The target is a YbaY family lipoprotein from Variovorax: MTGTVAYRERIALDPAAEVVVQLLDVSRMDAPSTVLAEQRFKADGRQPPFAYELKADAARIDPRMRYAVSARISRGEQLLFINDTQYSVLTQGNGTSANLVLVRVTQSPR

The starting design is a 94-residue helical minibinder: SNLSKKDLKRVEKAAEIVFKDFMKFKDKSGVSERDGFYVLKYRVEKAAEKMGLDENEVTKEMLETIVELLKKMKSSKYREYRKQTEKWVKEYNQ

Co-folded model of the target and the binder:
């Protein structure tokens, strides 16, 4: 599983900002998703798009199940960017690559 | 509310659409409840921007509508969304 994480805003990240990309089993709507693979890395002065690679055991992929890639960018406990679109992968006619475009979120209602 | 009755109905309908679309995203995406609240917040703010009305009043009204929709959902898995949305509504009254 490979791809990129980006956002449309022309905003440089704090070098200590962290990008987290996860491969999730999202088959059960009545239960929390299961994390099958994860990559974490610091922005470290880089600009989007950020390349990622998720390594998952192919034996754990069930063709009847639903899988998605999610990503977020945080600085400490502050969430900065997250996907607001589902990125389905691996099964149900989907591929092994996803290029995520995240949206900017705010921590304050005002 | 400073919104007319006609505008209030438009805002309530927009809130219902945002909520239904968000629930589809939440159910399919696997997002956590904590992170999912910020996606809901983002979607409400974007919808409010587009209505051509007082953005603060629209956002407050949309949030109140969403709280009522969440109360009708009796599953405990939506309790955190309800709590966070209610907190957000109260902050708009300040």
């Amino acid at each position: 599983m490979t791809g990129t994480v980006a956002y449309r805003e022309r905003i440089a990240l704090d070098p200590a900002a962290e990008v987290v990309v996860q491969l999730l089993d999202v088959s059960r709507m009545d239960a929390p998703s299961t994390v099958l693979a994860e990559q974490r890395f610091k922005a470290d002065g880089r600009q989007p798009p950020f390349a990622y690679e998720l390594k998952a055991d192919a034996a754990r992929i069930d063709p009847r199940m639903r899988y998605a890639v999610s990503a977020r960018i945080s600085r400490g406990e502050q969430l900065l960017f997250i996907n607001d679109t589902q990125y389905s992968v691996l099964t149900q006619g989907n591929g092994t690559s996803a290029n995520l475009v995240l949206v900017r979120v705010t921590q304050s209602p005002r | 509310s400073n919104l007319s009755k006609k505008d209030l109905k438009r805002v309530e309908k927009a809130a219902e659409i945002v909520f239904k679309d968000f629930m589809k995203f939440k159910d399919k995406s696997g997002v956590s409840e904590r992170d999912g609240f910020y996606v809901l917040k983002y979607r409400v703010e974007k919808a409010a921007e587009k209505m051509g009305l007082d953005e603060n009043e629209v956002t407050k009204e949309m949030l109140e509508t969403i709280v009522e929709l969440l109360k009708k959902m009796k599953s405990s898995k939506y309790r955190e969304y309800r709590k966070q949305t209610e907190k957000w509504v109260k902050e708009y009254n300040q």

The site spans strands and loops of the target. Binder helix 2 covers the target's hydrophobic Leu79, Ile82, Val103 and Val105 and its charged Arg72 and Asp84. Helix 1 meets the target loop from Asp84 to Gln86, while helices 2 and 4 hold the target's tail around Pro109. All structures and outcomes here are computed, not measured. Each mutant makes substitutions in the template, the best binder so far, and is compared with it.

## Mutant 1

Lys28Asn shortens a side chain lying against target Gln86, and Lys87Thr alters one outside the interface. Predicted binding is stronger, and both substitutions enter the template. Asn28 hydrogen-bonds to target Arg66 and Gln86, and a neutral amide probably suits the nearby arginine better than a positive charge does.

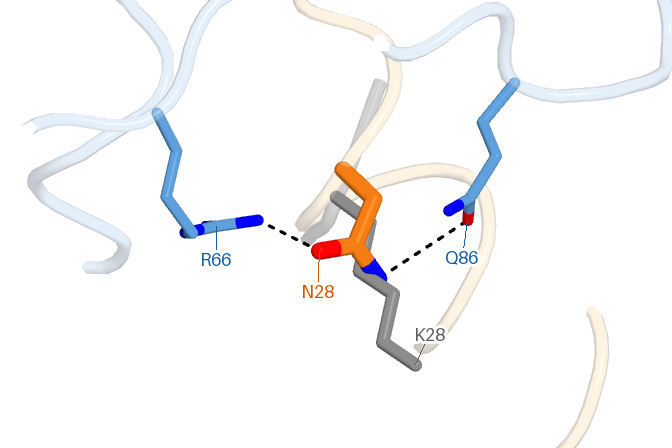
Lys28Asn beside target Arg66 and Gln86, with the old side chain gray, the new one orange and target residues blue. Each close-up shows one of several predicted models, with close polar atoms joined by dashes; the text follows the consensus of the predictions, so the two can differ.

## Mutant 2

Phe25Leu removes a ring resting on target Asn83, Asp84 and Thr85, while Gln94Ala trims a residue grazing target Arg110. The modelled interface deteriorates sharply. Leu25 retains only target Thr85, and binder Asn28 loses its bond to target Arg66. Leucine seems too small to cover this loop.

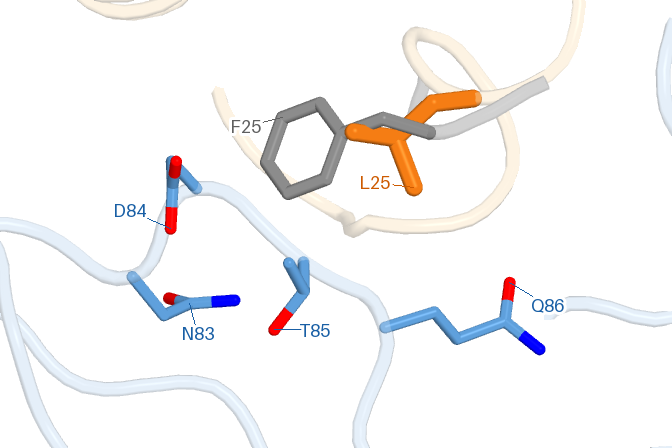
Phe25Leu beside target Asn83, Asp84, Thr85 and Gln86.

## Mutant 3

Asn28Lys replaces the amide bonded to target Arg66 and Gln86, and Glu45Lys reverses a charge near target Thr106 and Pro109. The pair is predicted to bind far worse. Lys28 shifts to target Val26 and Ser33, possibly repelled by Arg66, while Lys45 bonds to the backbone of target Arg110.

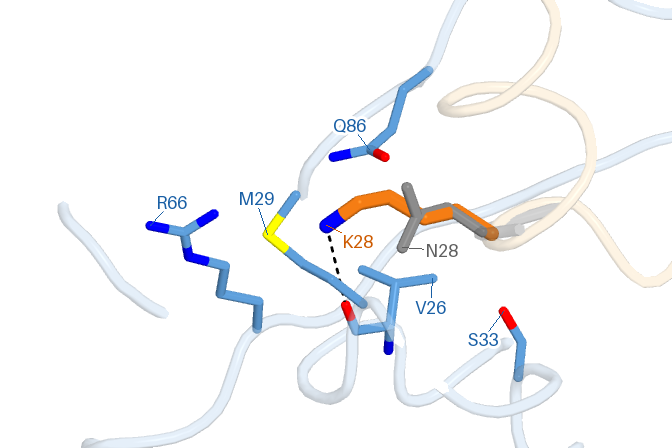
Asn28Lys near target Val26, Ser33, Arg66 and Gln86, with the old binder laid onto the new pose.

## Mutant 4

Asn28Ala removes the same amide, and Lys77Arg changes a residue contacting target Met29 and Asp30. The calculation disfavors this mutant. Arg77 bonds to the backbone of target Asp30, but Ala28 only brushes target Val26 and Gln86. The missing amide bonds are a plausible cause.

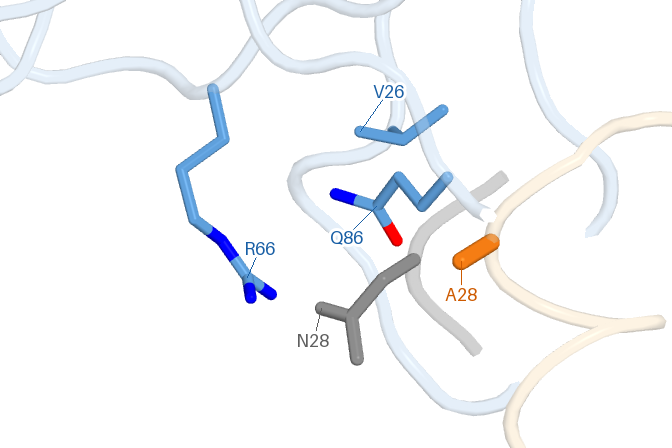
Asn28Ala beside target Val26, Arg66 and Gln86.

## Mutant 5

Val39Ile enlarges a residue against target Ile82 and Asp84, and Arg43Lys replaces one bonded to that aspartate's backbone. Predicted binding is weaker. These contacts survive, and Lys43 adds a salt bridge to target Asp84, but binder Phe25, Asn28 and Ser29 lose contacts. Even conservative changes here may unsettle the neighboring fit.

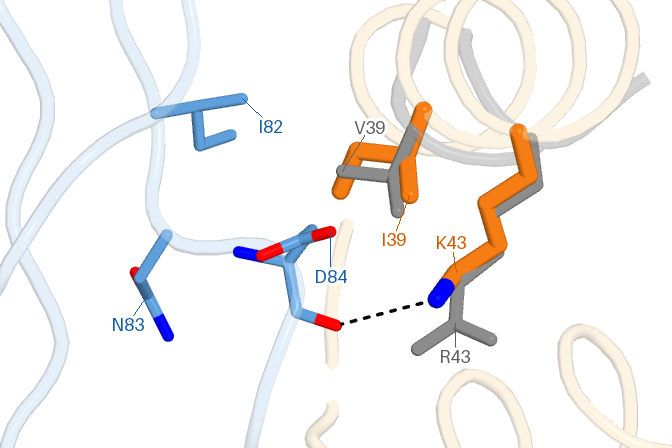
Val39Ile and Arg43Lys beside target Ile82, Asn83 and Asp84.

## Mutant 6

Ser29Tyr enlarges a loop residue contacting target Ser70 and Gln86, while Tyr38Leu removes a ring covering target Leu79, Val105 and Gln107. The combination is computed to be strongly unfavorable. Tyr29 reaches target Asn83 and Asp84 instead, and Leu38 keeps its neighbors but lacks tyrosine's hydrogen bond to target Gln107. Loop crowding and the lost bond could both contribute.

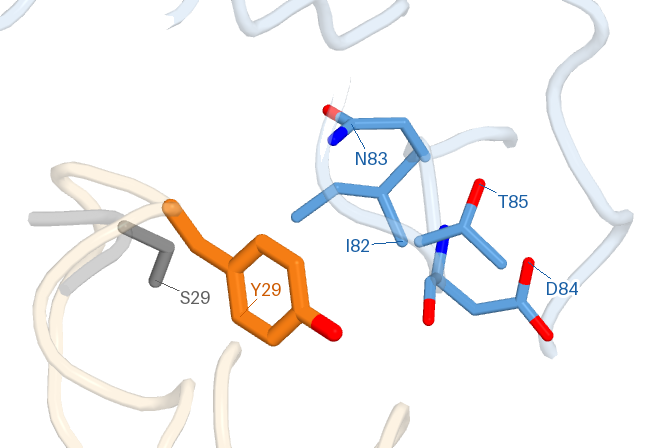
Ser29Tyr near target Asn83 and Asp84, with the old binder laid onto the new pose.

## Mutant 7

Lys41Arg changes a residue bonded to target Thr106 and Ser108, and Trp88Met replaces a ring against target Pro109. Predicted binding is about the same, so the template stays. Arg41 still bonds to target Thr106 and Met88 still meets Pro109, which may explain the tolerance.

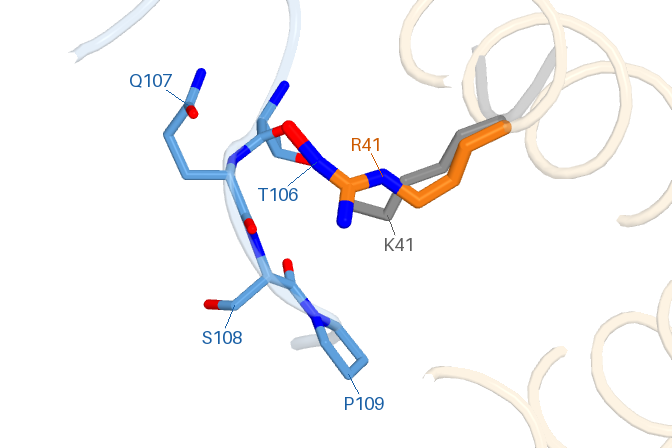
Lys41Arg beside the target stretch from Thr106 to Pro109.

## Mutant 8

Asn28Lys and Glu45Lys return with Lys41Leu, altering the binder's partners for target Arg66, Gln86 and the tail around Thr106. This mutant is predicted to bind worse. Leu41 has no lasting contact and Lys45 only skims target Thr106. Lys28 sits close to target Arg66, again suggesting charge repulsion.

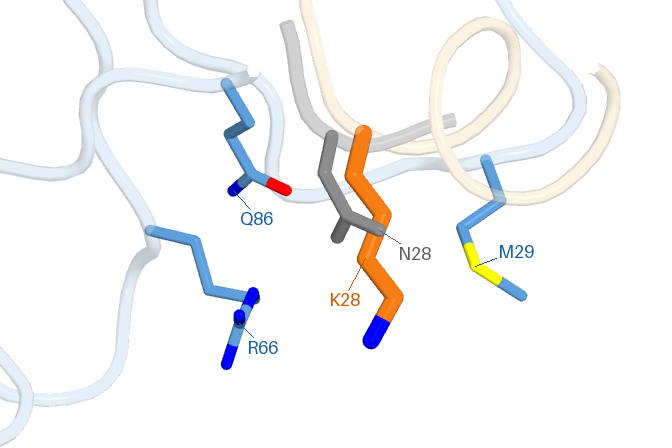
Asn28Lys beside target Met29, Arg66 and Gln86.

## Mutant 9

Asp27Asn neutralizes a residue contacting target Met29 and Arg66, Lys41Arg replaces the partner of target Thr106 and Ser108, and Tyr92Thr removes a ring grazing target Pro109. The calculation shows no clear preference, and none is kept. Asn27 stays against target Met29, while Arg41 and Thr92 disengage, so their tail contacts appear dispensable.

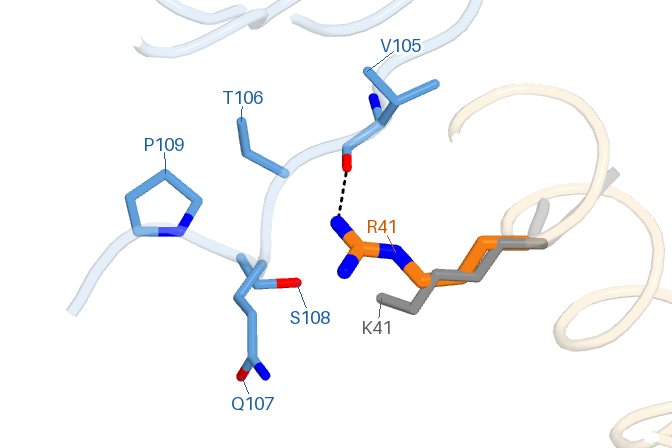
Lys41Arg beside the target stretch from Val105 to Pro109.

## Mutant 10

Val31Leu enlarges a loop residue on target Ile82, and Glu91Gln neutralizes one contacting target Pro109 and Arg110. Predicted binding is much weaker. Leu31 still meets target Ile82, but Gln91 lacks the backbone bond to Arg110, and binder Phe25, Asn28 and Ser29 lose contacts. Either the added bulk or the lost charge could be responsible.

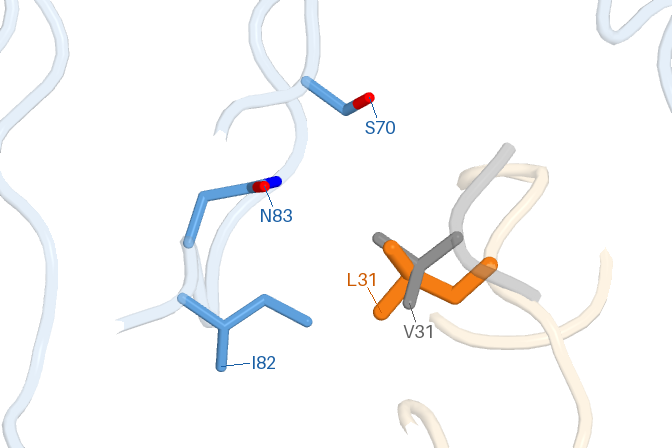
Val31Leu beside target Ser70, Ile82 and Asn83.

## Mutant 11

Arg34Lys changes a residue in faint contact with target Glu77, Lys41Leu replaces the partner of target Thr106 and Ser108, and Val58Ala lies outside the interface. The calculation favors this mutant, which becomes the template. None of the new residues holds a lasting target contact, although binder Glu45 now bonds to target Thr106. The contacts do not readily explain the gain.

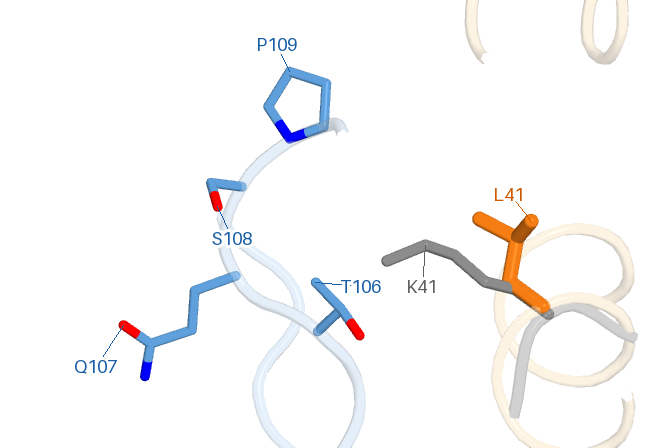
Lys41Leu beside the target stretch from Thr106 to Pro109.

## Mutant 12

Phe37Pro changes a helix 2 residue with no regular target partner, and Glu45Lys replaces the one bonded to target Thr106. The modelled interface improves, and both are carried forward. Lys45 keeps that bond and reaches target Pro109, while binder Leu41 settles against target Ser108 and Pro109. Proline may adjust the helix, but its effect is not isolated. The earlier losses with Lys45 both included Lys28.

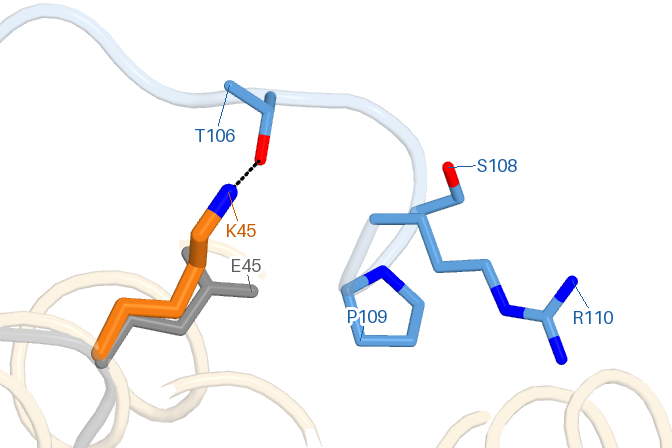
Glu45Lys beside target Thr106, Ser108, Pro109 and Arg110.

## Mutant 13

Phe25Leu removes the ring on target Asp84 and Thr85, and Arg43Leu removes a salt bridge and hydrogen bond to that aspartate. The result is predicted to bind far worse. No reliable pose emerges, so new contacts cannot be assigned, but losing both grips on this loop is a likely cause.

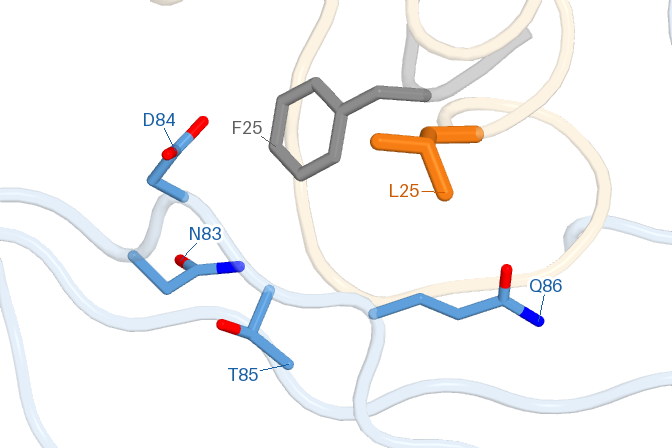
Phe25Leu near target Asp84 and Thr85, with the mutant laid onto the template's pose.

## Mutant 14

Asp27Leu changes a residue against target Met29, Ser29His enlarges one loosely adjoining target Ser70 and Asn83, and Val39Ala shrinks one on target Ile82 and Asp84. The calculation strongly disfavors the set. Its binding geometry is too uncertain to interpret, though loop crowding or lost hydrophobic contact is plausible.

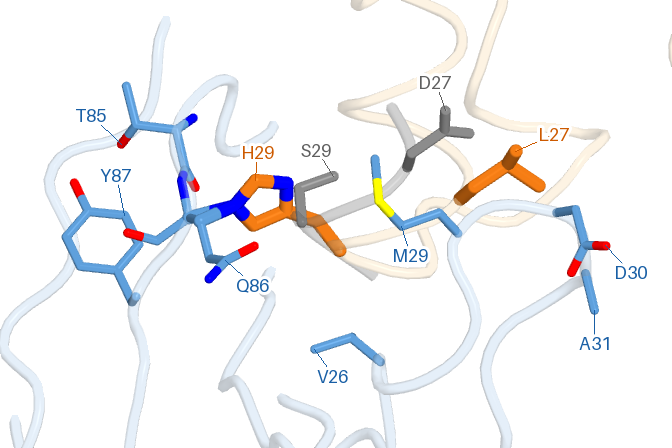
Ser29His and Asp27Leu with target Val26, Met29, Asp30 and Gln86.

## Mutant 15

Gly30Met adds a side chain where the binder skims target Leu24, Val26, Ser33 and Ser70, and Leu41Glu charges a position against target Ser108 and Pro109. The modelled interface deteriorates greatly. Met30 lies against target Val20, Gln22 and Ser70 through Arg72, but Glu41 disengages and binder Asn28 leaves target Arg66 and Gln86. Making room for methionine may displace the binder.

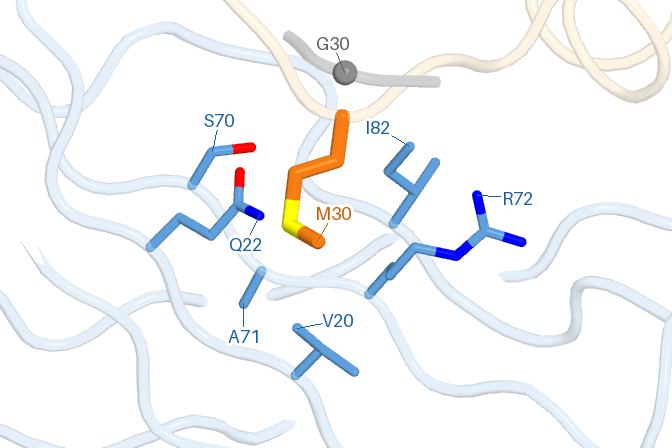
Gly30Met near target Val20, Gln22, Ser70 and Arg72, with the old binder laid onto the new pose.

## Mutant 16

Asn28Thr changes the partner of target Arg66 and Gln86, and Lys77Arg replaces a residue bonded to the backbone of target Met29. Predicted binding is essentially unchanged, and neither is adopted. Thr28 bonds to target Gln86, while Arg77 keeps the backbone bond and touches target Asp30. A small polar residue seems sufficient at binder position 28.

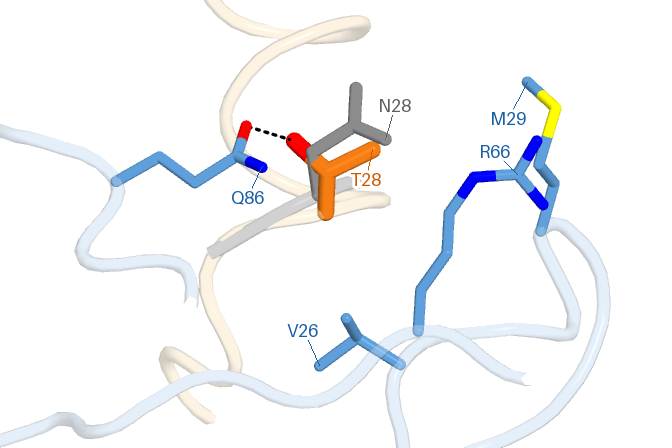
Asn28Thr beside target Val26, Met29, Arg66 and Gln86.

## Mutant 17

Val31Asn makes the residue on target Ile82 polar, while Leu63Ile and Tyr92Trp change neighbors of target Pro109. The set is computed to be roughly neutral, leaving the template in place. These contacts persist, and Asn31 and Trp92 add hydrogen bonds to target Asn83 and Arg110, respectively. The new bonds may only repay the cost of shedding water.

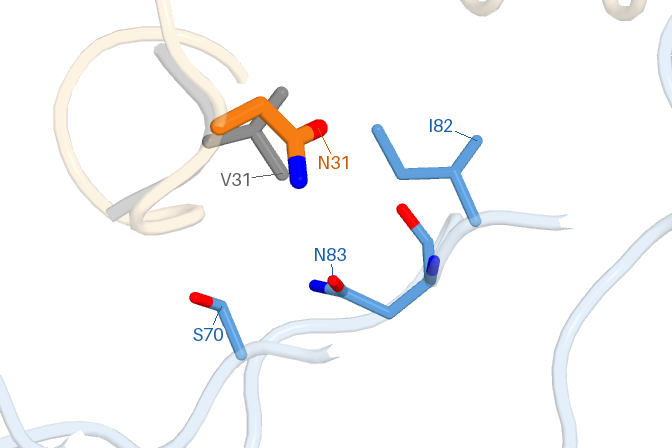
Val31Asn beside target Ser70, Ile82 and Asn83.

## What the predictions favor

The best design is mutant 12, which is predicted to bind far better than the start and has a confidently modelled interface. It carries Lys28Asn, Arg34Lys, Phe37Pro, Lys41Leu, Glu45Lys, Val58Ala and Lys87Thr.

Its sequence is: SNLSKKDLKRVEKAAEIVFKDFMKFKDNSGVSEKDGPYVLLYRVKKAAEKMGLDENEATKEMLETIVELLKKMKSSKYREYRKQTETWVKEYNQ

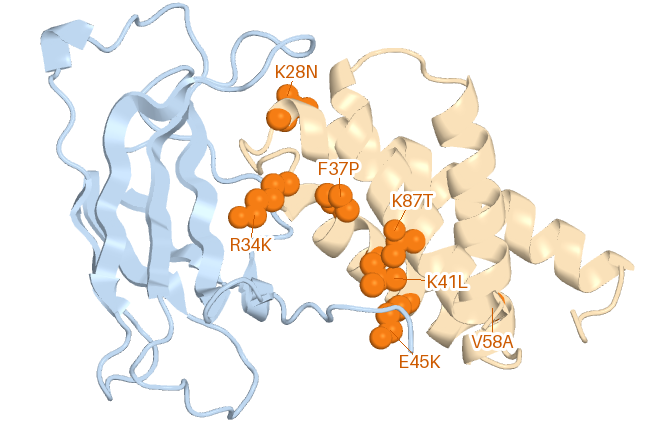
The final complex, with the target pale blue, the binder pale orange and side chains that differ from the start as orange spheres.

Because substitutions always come in groups, preferences at single positions are inferences. The predictions favor a binder that keeps aromatic Phe25 and positive Arg43 on the target's Asp84 loop, with a small, neutral hydrogen-bonding residue at position 28, asparagine or threonine, near target Arg66 and Gln86. Binder Val31, Tyr38, Val39 and Tyr42 cover the hydrophobic patch, and Asp35 pairs with target Arg72, although positions 35 and 42 are untested. The target's tail is more permissive: binder Leu41, Lys45, Trp88 and Tyr92 gather around its Pro109, but other side chains are tolerated there.

The predictions argue against lysine or alanine at binder position 28, leucine at 25, and bulky replacements in the loop from 29 to 31. Every mutant that alters binder position 38, 39 or 43 is also disfavored, so those side chains are best retained.